Engineer: The target is an addiction module antitoxin from Cyanobacteriota: MTDETPQIQILFSDEFKTRLRTLIKRYRSIRTDLKPLLDELQSGNLIGDQIPGTGYTVFKVRLKNSDIQKGKSGGYRVIYQLRGDTYILLVVIYSKSDQDDIPANQIRDIIDRT

The starting binder is an antibody Fv: VH: QVQLQESGPGLVKPSETLSLTCTVSGFSVTRHSLHWVRQAPGKGLEWLGVITHHGKTNYNTPFTSRLTISVDTSKNQFSLKLSSVTAADTAVYYCAREFVKSLLHWGQGTLVTVSS VL: EIVLTQSPDFQSVTPKEKVTITCRASQSVEASLHWYQQKPDQSPKLLIKHANILQSGIPSRFSGSGSGTDFTLTINSLEAEDAATYYCQQSLSSEWTFGQGTKLEIK

Where does it sit?

Analyst: Mostly on loops. Heavy CDR3 lies across the target's Thr5, Pro6, Ile8, Gly44 and Leu46, and heavy CDR2 reaches Glu40. The light chain covers Gln50, Pro52, Leu82 and Asp85. Numbering is sequential along each chain, and residues not marked heavy or light are the target's. All structures and binding effects here come from computation, not measurement.

Engineer: What does heavy H53L+K101V+L104I do?

Analyst: It underperforms the start in silico. Heavy Leu53 cannot keep the histidine's hydrogen bond to Glu40, a plausible cost, while the other two positions still touch Leu46 and Pro6.

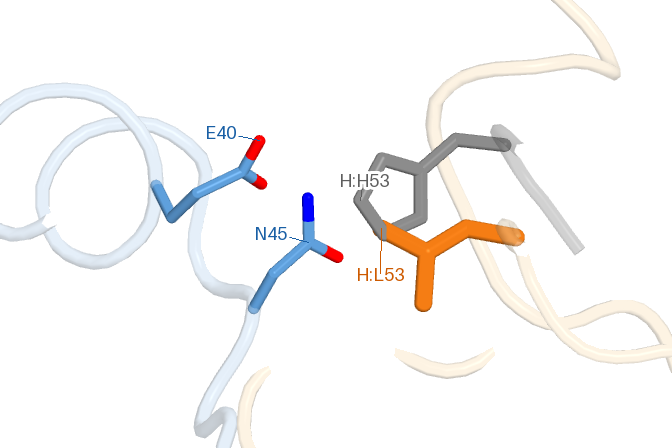
Heavy H53L near Glu40 and Asn45, with the old side chain gray, the new one orange and target residues blue. The close-ups each come from a single predicted structure, whose polar contacts are dashed; some don't hold up in repeat predictions, and the text doesn't count them.

Engineer: And heavy H53Y+K101W?

Analyst: That mutant is far less likely to bind, by the model. Both side chains grow, but no reliable pose emerges to show what becomes of their contacts with Glu40, Asn45 and Leu46.

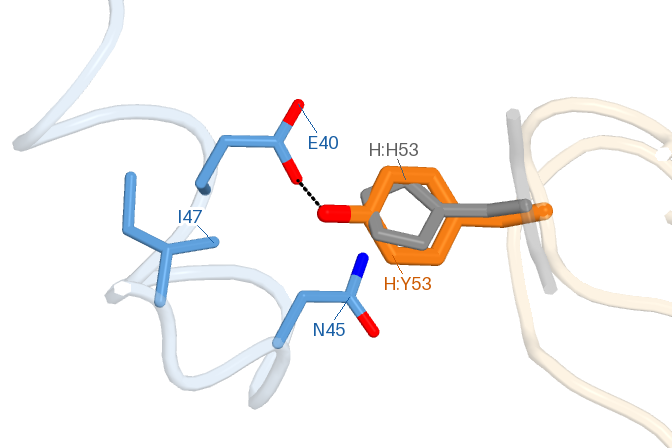
Heavy H53Y with target Glu40, Asn45 and Ile47.

Engineer: How about heavy V100I+K101W with light I53L?

Analyst: It is predicted to destabilize the complex severely. Heavy Ile100 adds contact with Ile8 and heavy Trp101 with Phe59, while light Leu53 loses Asp85. Those contacts hardly explain the drop, though heavy K101W is shared with the previous mutant.

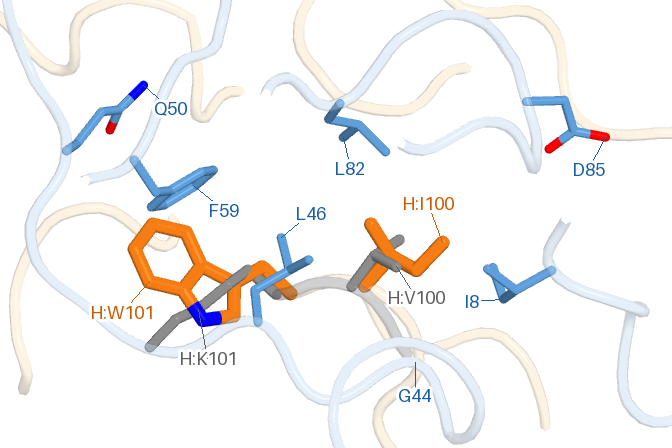
Heavy V100I+K101W among target Ile8, Gly44, Leu46, Phe59 and Leu82.

Engineer: What about light E30I alone?

Analyst: It outperforms the start in silico and becomes the baseline. The glutamate rests against Pro52, whereas isoleucine fits against both Pro52 and Gln50. A nonpolar side chain probably suits the proline ring better than a charge does.

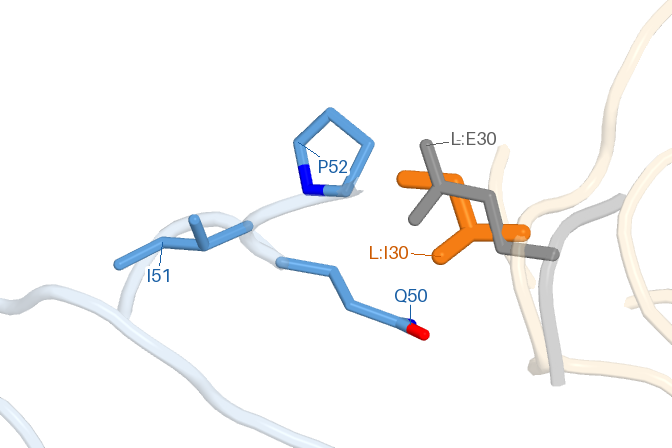
Light E30I beside target Gln50, Ile51 and Pro52.

Engineer: On that baseline, light H50L+L54D+L92Q?

Analyst: Binding becomes less likely, by the model. Light Leu50 meets Thr57 and Leu82 as the histidine does, and the other two positions stay peripheral, so the contacts offer no clear cause.

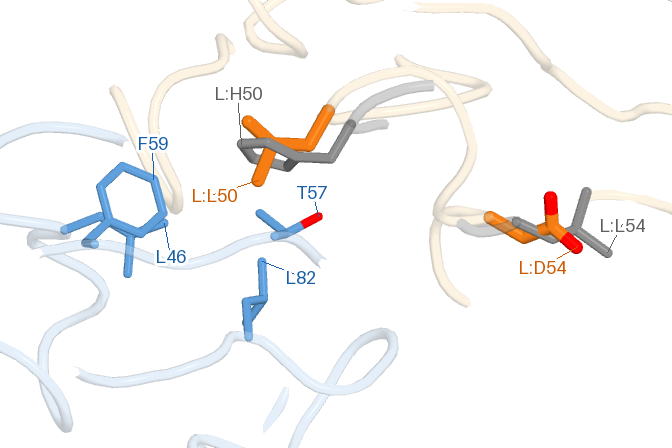
Light H50L+L54D with target Leu46, Thr57, Phe59 and Leu82.

Engineer: Heavy F27Y with light I53S?

Analyst: Predicted binding is about unchanged, so the baseline stays. Either ring at heavy position 27 only grazes Asp3. Light Ser53 gives up packing against Leu82 and Gly84 for a hydrogen bond to the Gly84 backbone, perhaps an even trade.

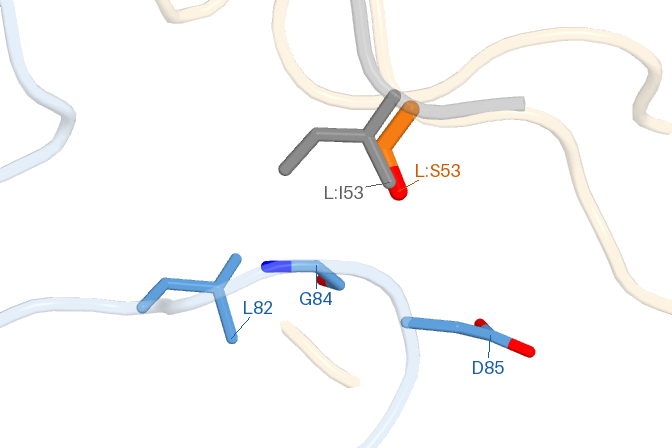
Light I53S near target Leu82, Gly84 and Asp85.

Engineer: What happens with heavy R31N and light A31R+L92D?

Analyst: Together they are predicted to stabilize the complex, and all three carry forward. Light Arg31 keeps alanine's backbone bond to Gln50 while reaching Tyr56 and hydrogen-bonding to Thr57. Light Asp92 bonds to Gln50, which leucine only brushes. Heavy Asn31 loses a bond to Ser43 but retains the backbone bond to Asn45. No single change can claim the gain.

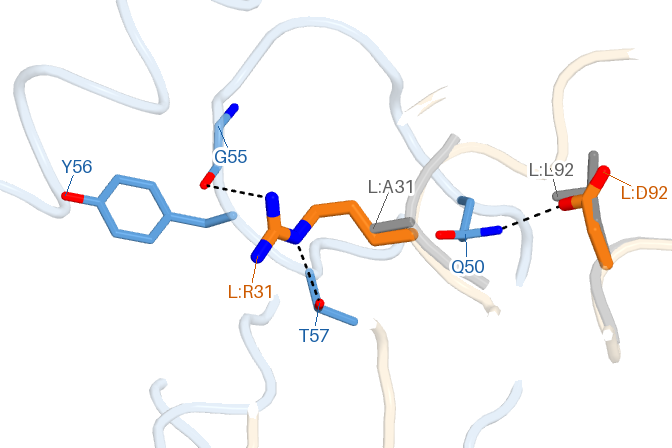
Light A31R+L92D with target Gln50, Tyr56 and Thr57.

Engineer: And light R31K?

Analyst: It roughly ties in silico, and the arginine stays. Lysine lies along Tyr56 and Thr57 without the hydrogen bond to Thr57, suggesting that reach matters more than that bond.

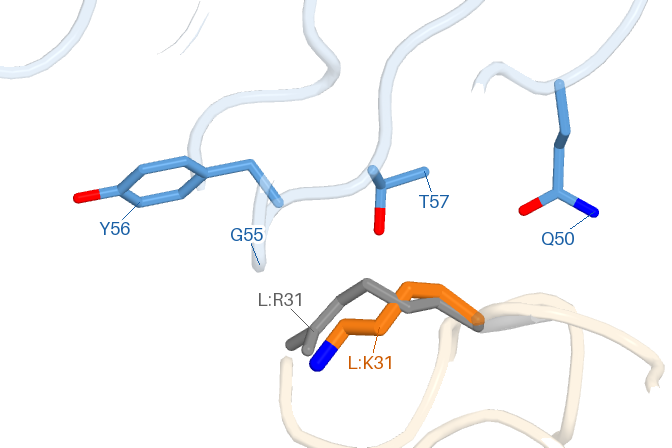
Light R31K beside target Gln50, Tyr56 and Thr57.

Engineer: How does heavy L104F with light I30Q+I53N fare?

Analyst: By the model, it is much less likely to bind. Heavy Phe104 still meets Pro6, and light Gln30 still meets Gln50 and Pro52, though its polar amide may suit them poorly. Light Asn53 loses Leu82, but so does serine there without evident cost. The size of the drop is unexplained.

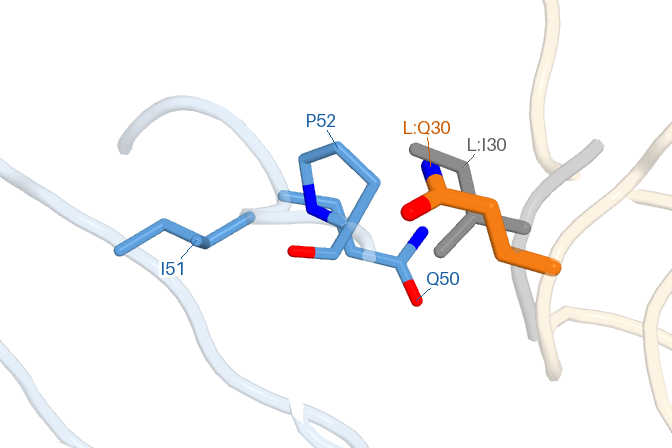
Light I30Q near target Gln50, Ile51 and Pro52.

Engineer: Heavy L104H with light R31S?

Analyst: This pair underperforms in silico. Light Ser31 hydrogen-bonds to Gln50 and Thr57 but falls short of Tyr56, and heavy His104 sets a more polar group against Pro6. Either change could be responsible.

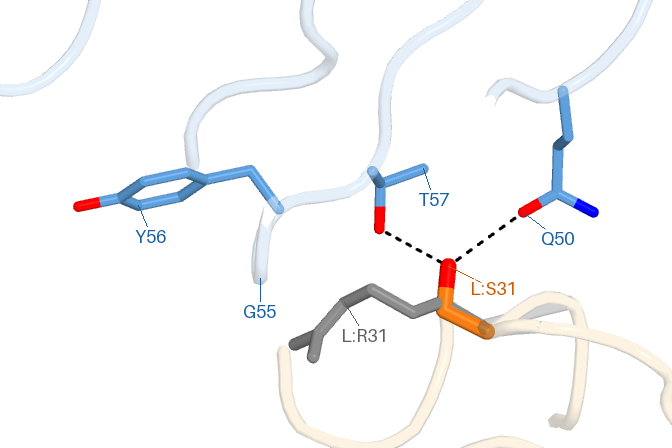
Light R31S with target Gln50, Tyr56 and Thr57.

Engineer: What of heavy H54T+F99K with light D92T?

Analyst: Strong destabilization is predicted, along with a different pose. Heavy Phe99 covers Thr5, Pro6, Ile8 and Gly44, whereas lysine only bonds to the Gln7 backbone. Heavy Thr54 and light Thr92 also lose the bonds to Glu40 and Gln50, respectively. Replacing a ring with a charge on that largely nonpolar patch is a likely contributor.

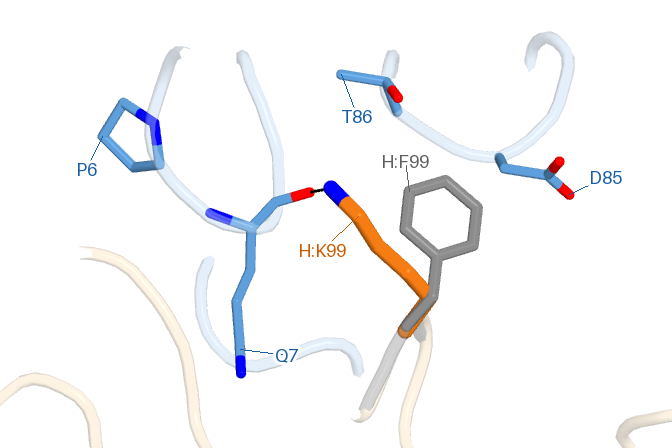
Heavy F99K near target Pro6, Gln7, Asp85 and Thr86, with the old binder laid onto the new pose.

Engineer: And light R31M+D92L?

Analyst: This mutant is more likely to bind, by the model, and becomes the baseline. Light Met31 keeps the backbone bond to Gln50 and leans on Thr57, giving up Tyr56 and the Thr57 hydrogen bond. Light position 92 returns to leucine and loses its bond to Gln50. The contacts alone don't explain the gain; shedding two charges may make it cheaper to displace water.

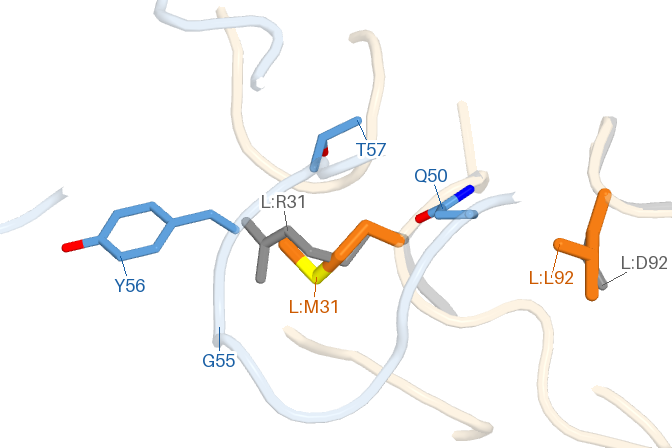
Light R31M+D92L beside target Gln50, Tyr56 and Thr57.

Engineer: What does heavy H53N do by itself?

Analyst: It makes no real difference in silico, so histidine remains. Asparagine drops the packing against Glu40 and Asn45 but preserves the hydrogen bond to Glu40, which points to that bond as the useful part.

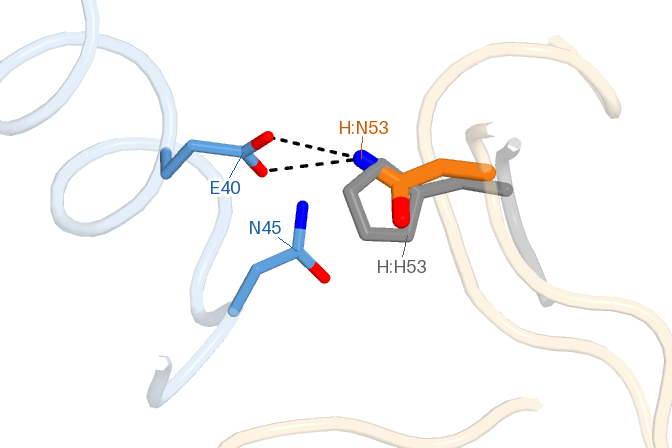
Heavy H53N with target Glu40 and Asn45.

Engineer: Heavy H105D with light I30L?

Analyst: They are predicted to destabilize the complex. Heavy Asp105 loses the histidine's bond to the Glu4 backbone and may be repelled by acidic Asp3 and Glu4. Light Leu30 retains Gln50 and Pro52, though its different branching could also matter.

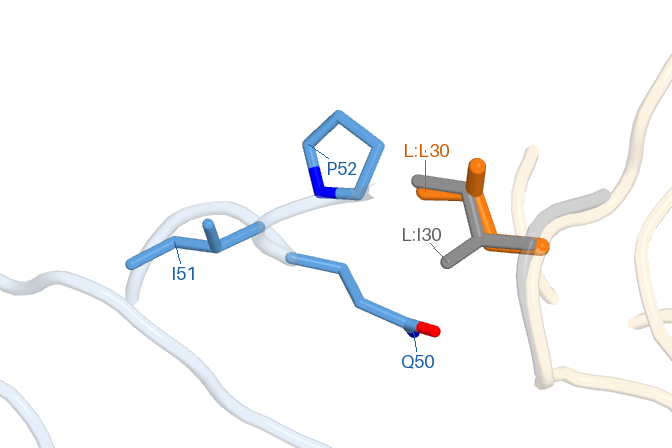
Light I30L beside target Gln50, Ile51 and Pro52.

Engineer: How about heavy F99V+V100Q+H105R?

Analyst: In silico, it underperforms the baseline. Heavy Val99 only skims the patch that phenylalanine covers. Heavy Gln100 holds the backbone bond to Gly44 but loses Leu82, and heavy Arg105 no longer bonds to Glu4. Thinner nonpolar packing is a reasonable explanation.

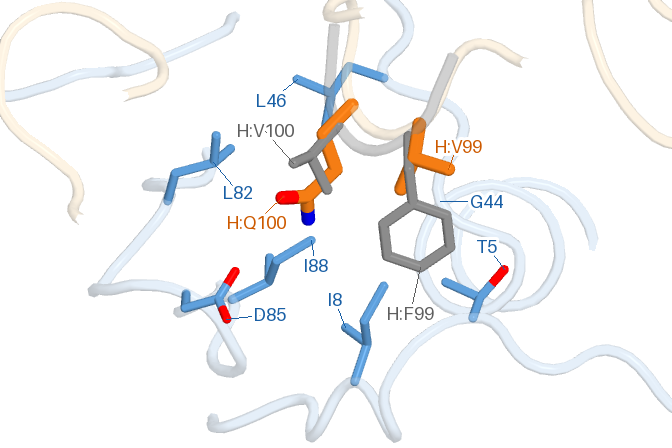
Heavy F99V+V100Q among target Thr5, Ile8, Gly44, Leu46 and Leu82.

Engineer: Which design ranks highest overall?

Analyst: The one carrying heavy R31N and light E30I+A31M relative to the start. By the model, it is far more likely to bind than the start, and its interface is confidently predicted: VH: QVQLQESGPGLVKPSETLSLTCTVSGFSVTNHSLHWVRQAPGKGLEWLGVITHHGKTNYNTPFTSRLTISVDTSKNQFSLKLSSVTAADTAVYYCAREFVKSLLHWGQGTLVTVSS VL: EIVLTQSPDFQSVTPKEKVTITCRASQSVIMSLHWYQQKPDQSPKLLIKHANILQSGIPSRFSGSGSGTDFTLTINSLEAEDAATYYCQQSLSSEWTFGQGTKLEIK

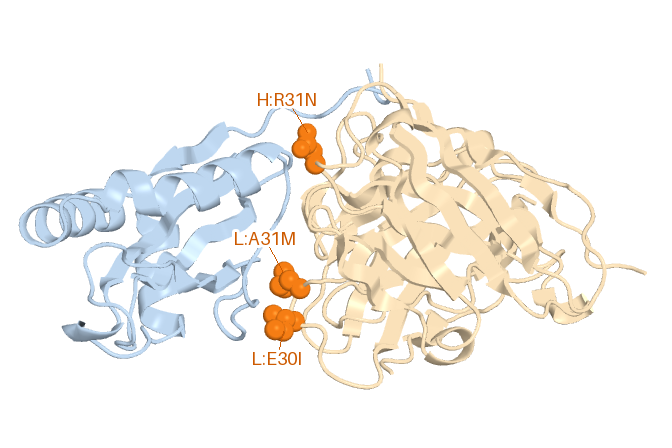
The final complex, with the target pale blue, the binder pale orange and side chains that differ from the start as orange spheres.

Engineer: So what does this target want from a binder?

Analyst: The predictions favor a nonpolar center with polar anchors around it. Aromatic heavy Phe99 spans Thr5, Pro6 and Ile8, while compact heavy Val100 meets Leu46 and Leu82 and pairs its backbone with Gly44. Heavy position 53 suits a hydrogen-bond donor for Glu40, either histidine or asparagine. Light Lys49 forms a salt bridge with Asp85, though no mutant tests it.

The clearest single preference is isoleucine at light position 30, against Gln50 and Pro52. Light position 31 appears to suit a long side chain reaching Thr57, with no need for charge.

The predictions disfavor mutants that remove the ring at heavy 99, or carry tryptophan at heavy 101, an acid at heavy 105 or a polar residue at light 30. Most of those warnings come from combined changes, so the blame is uncertain, and extra contacts alone do not ensure better predicted binding.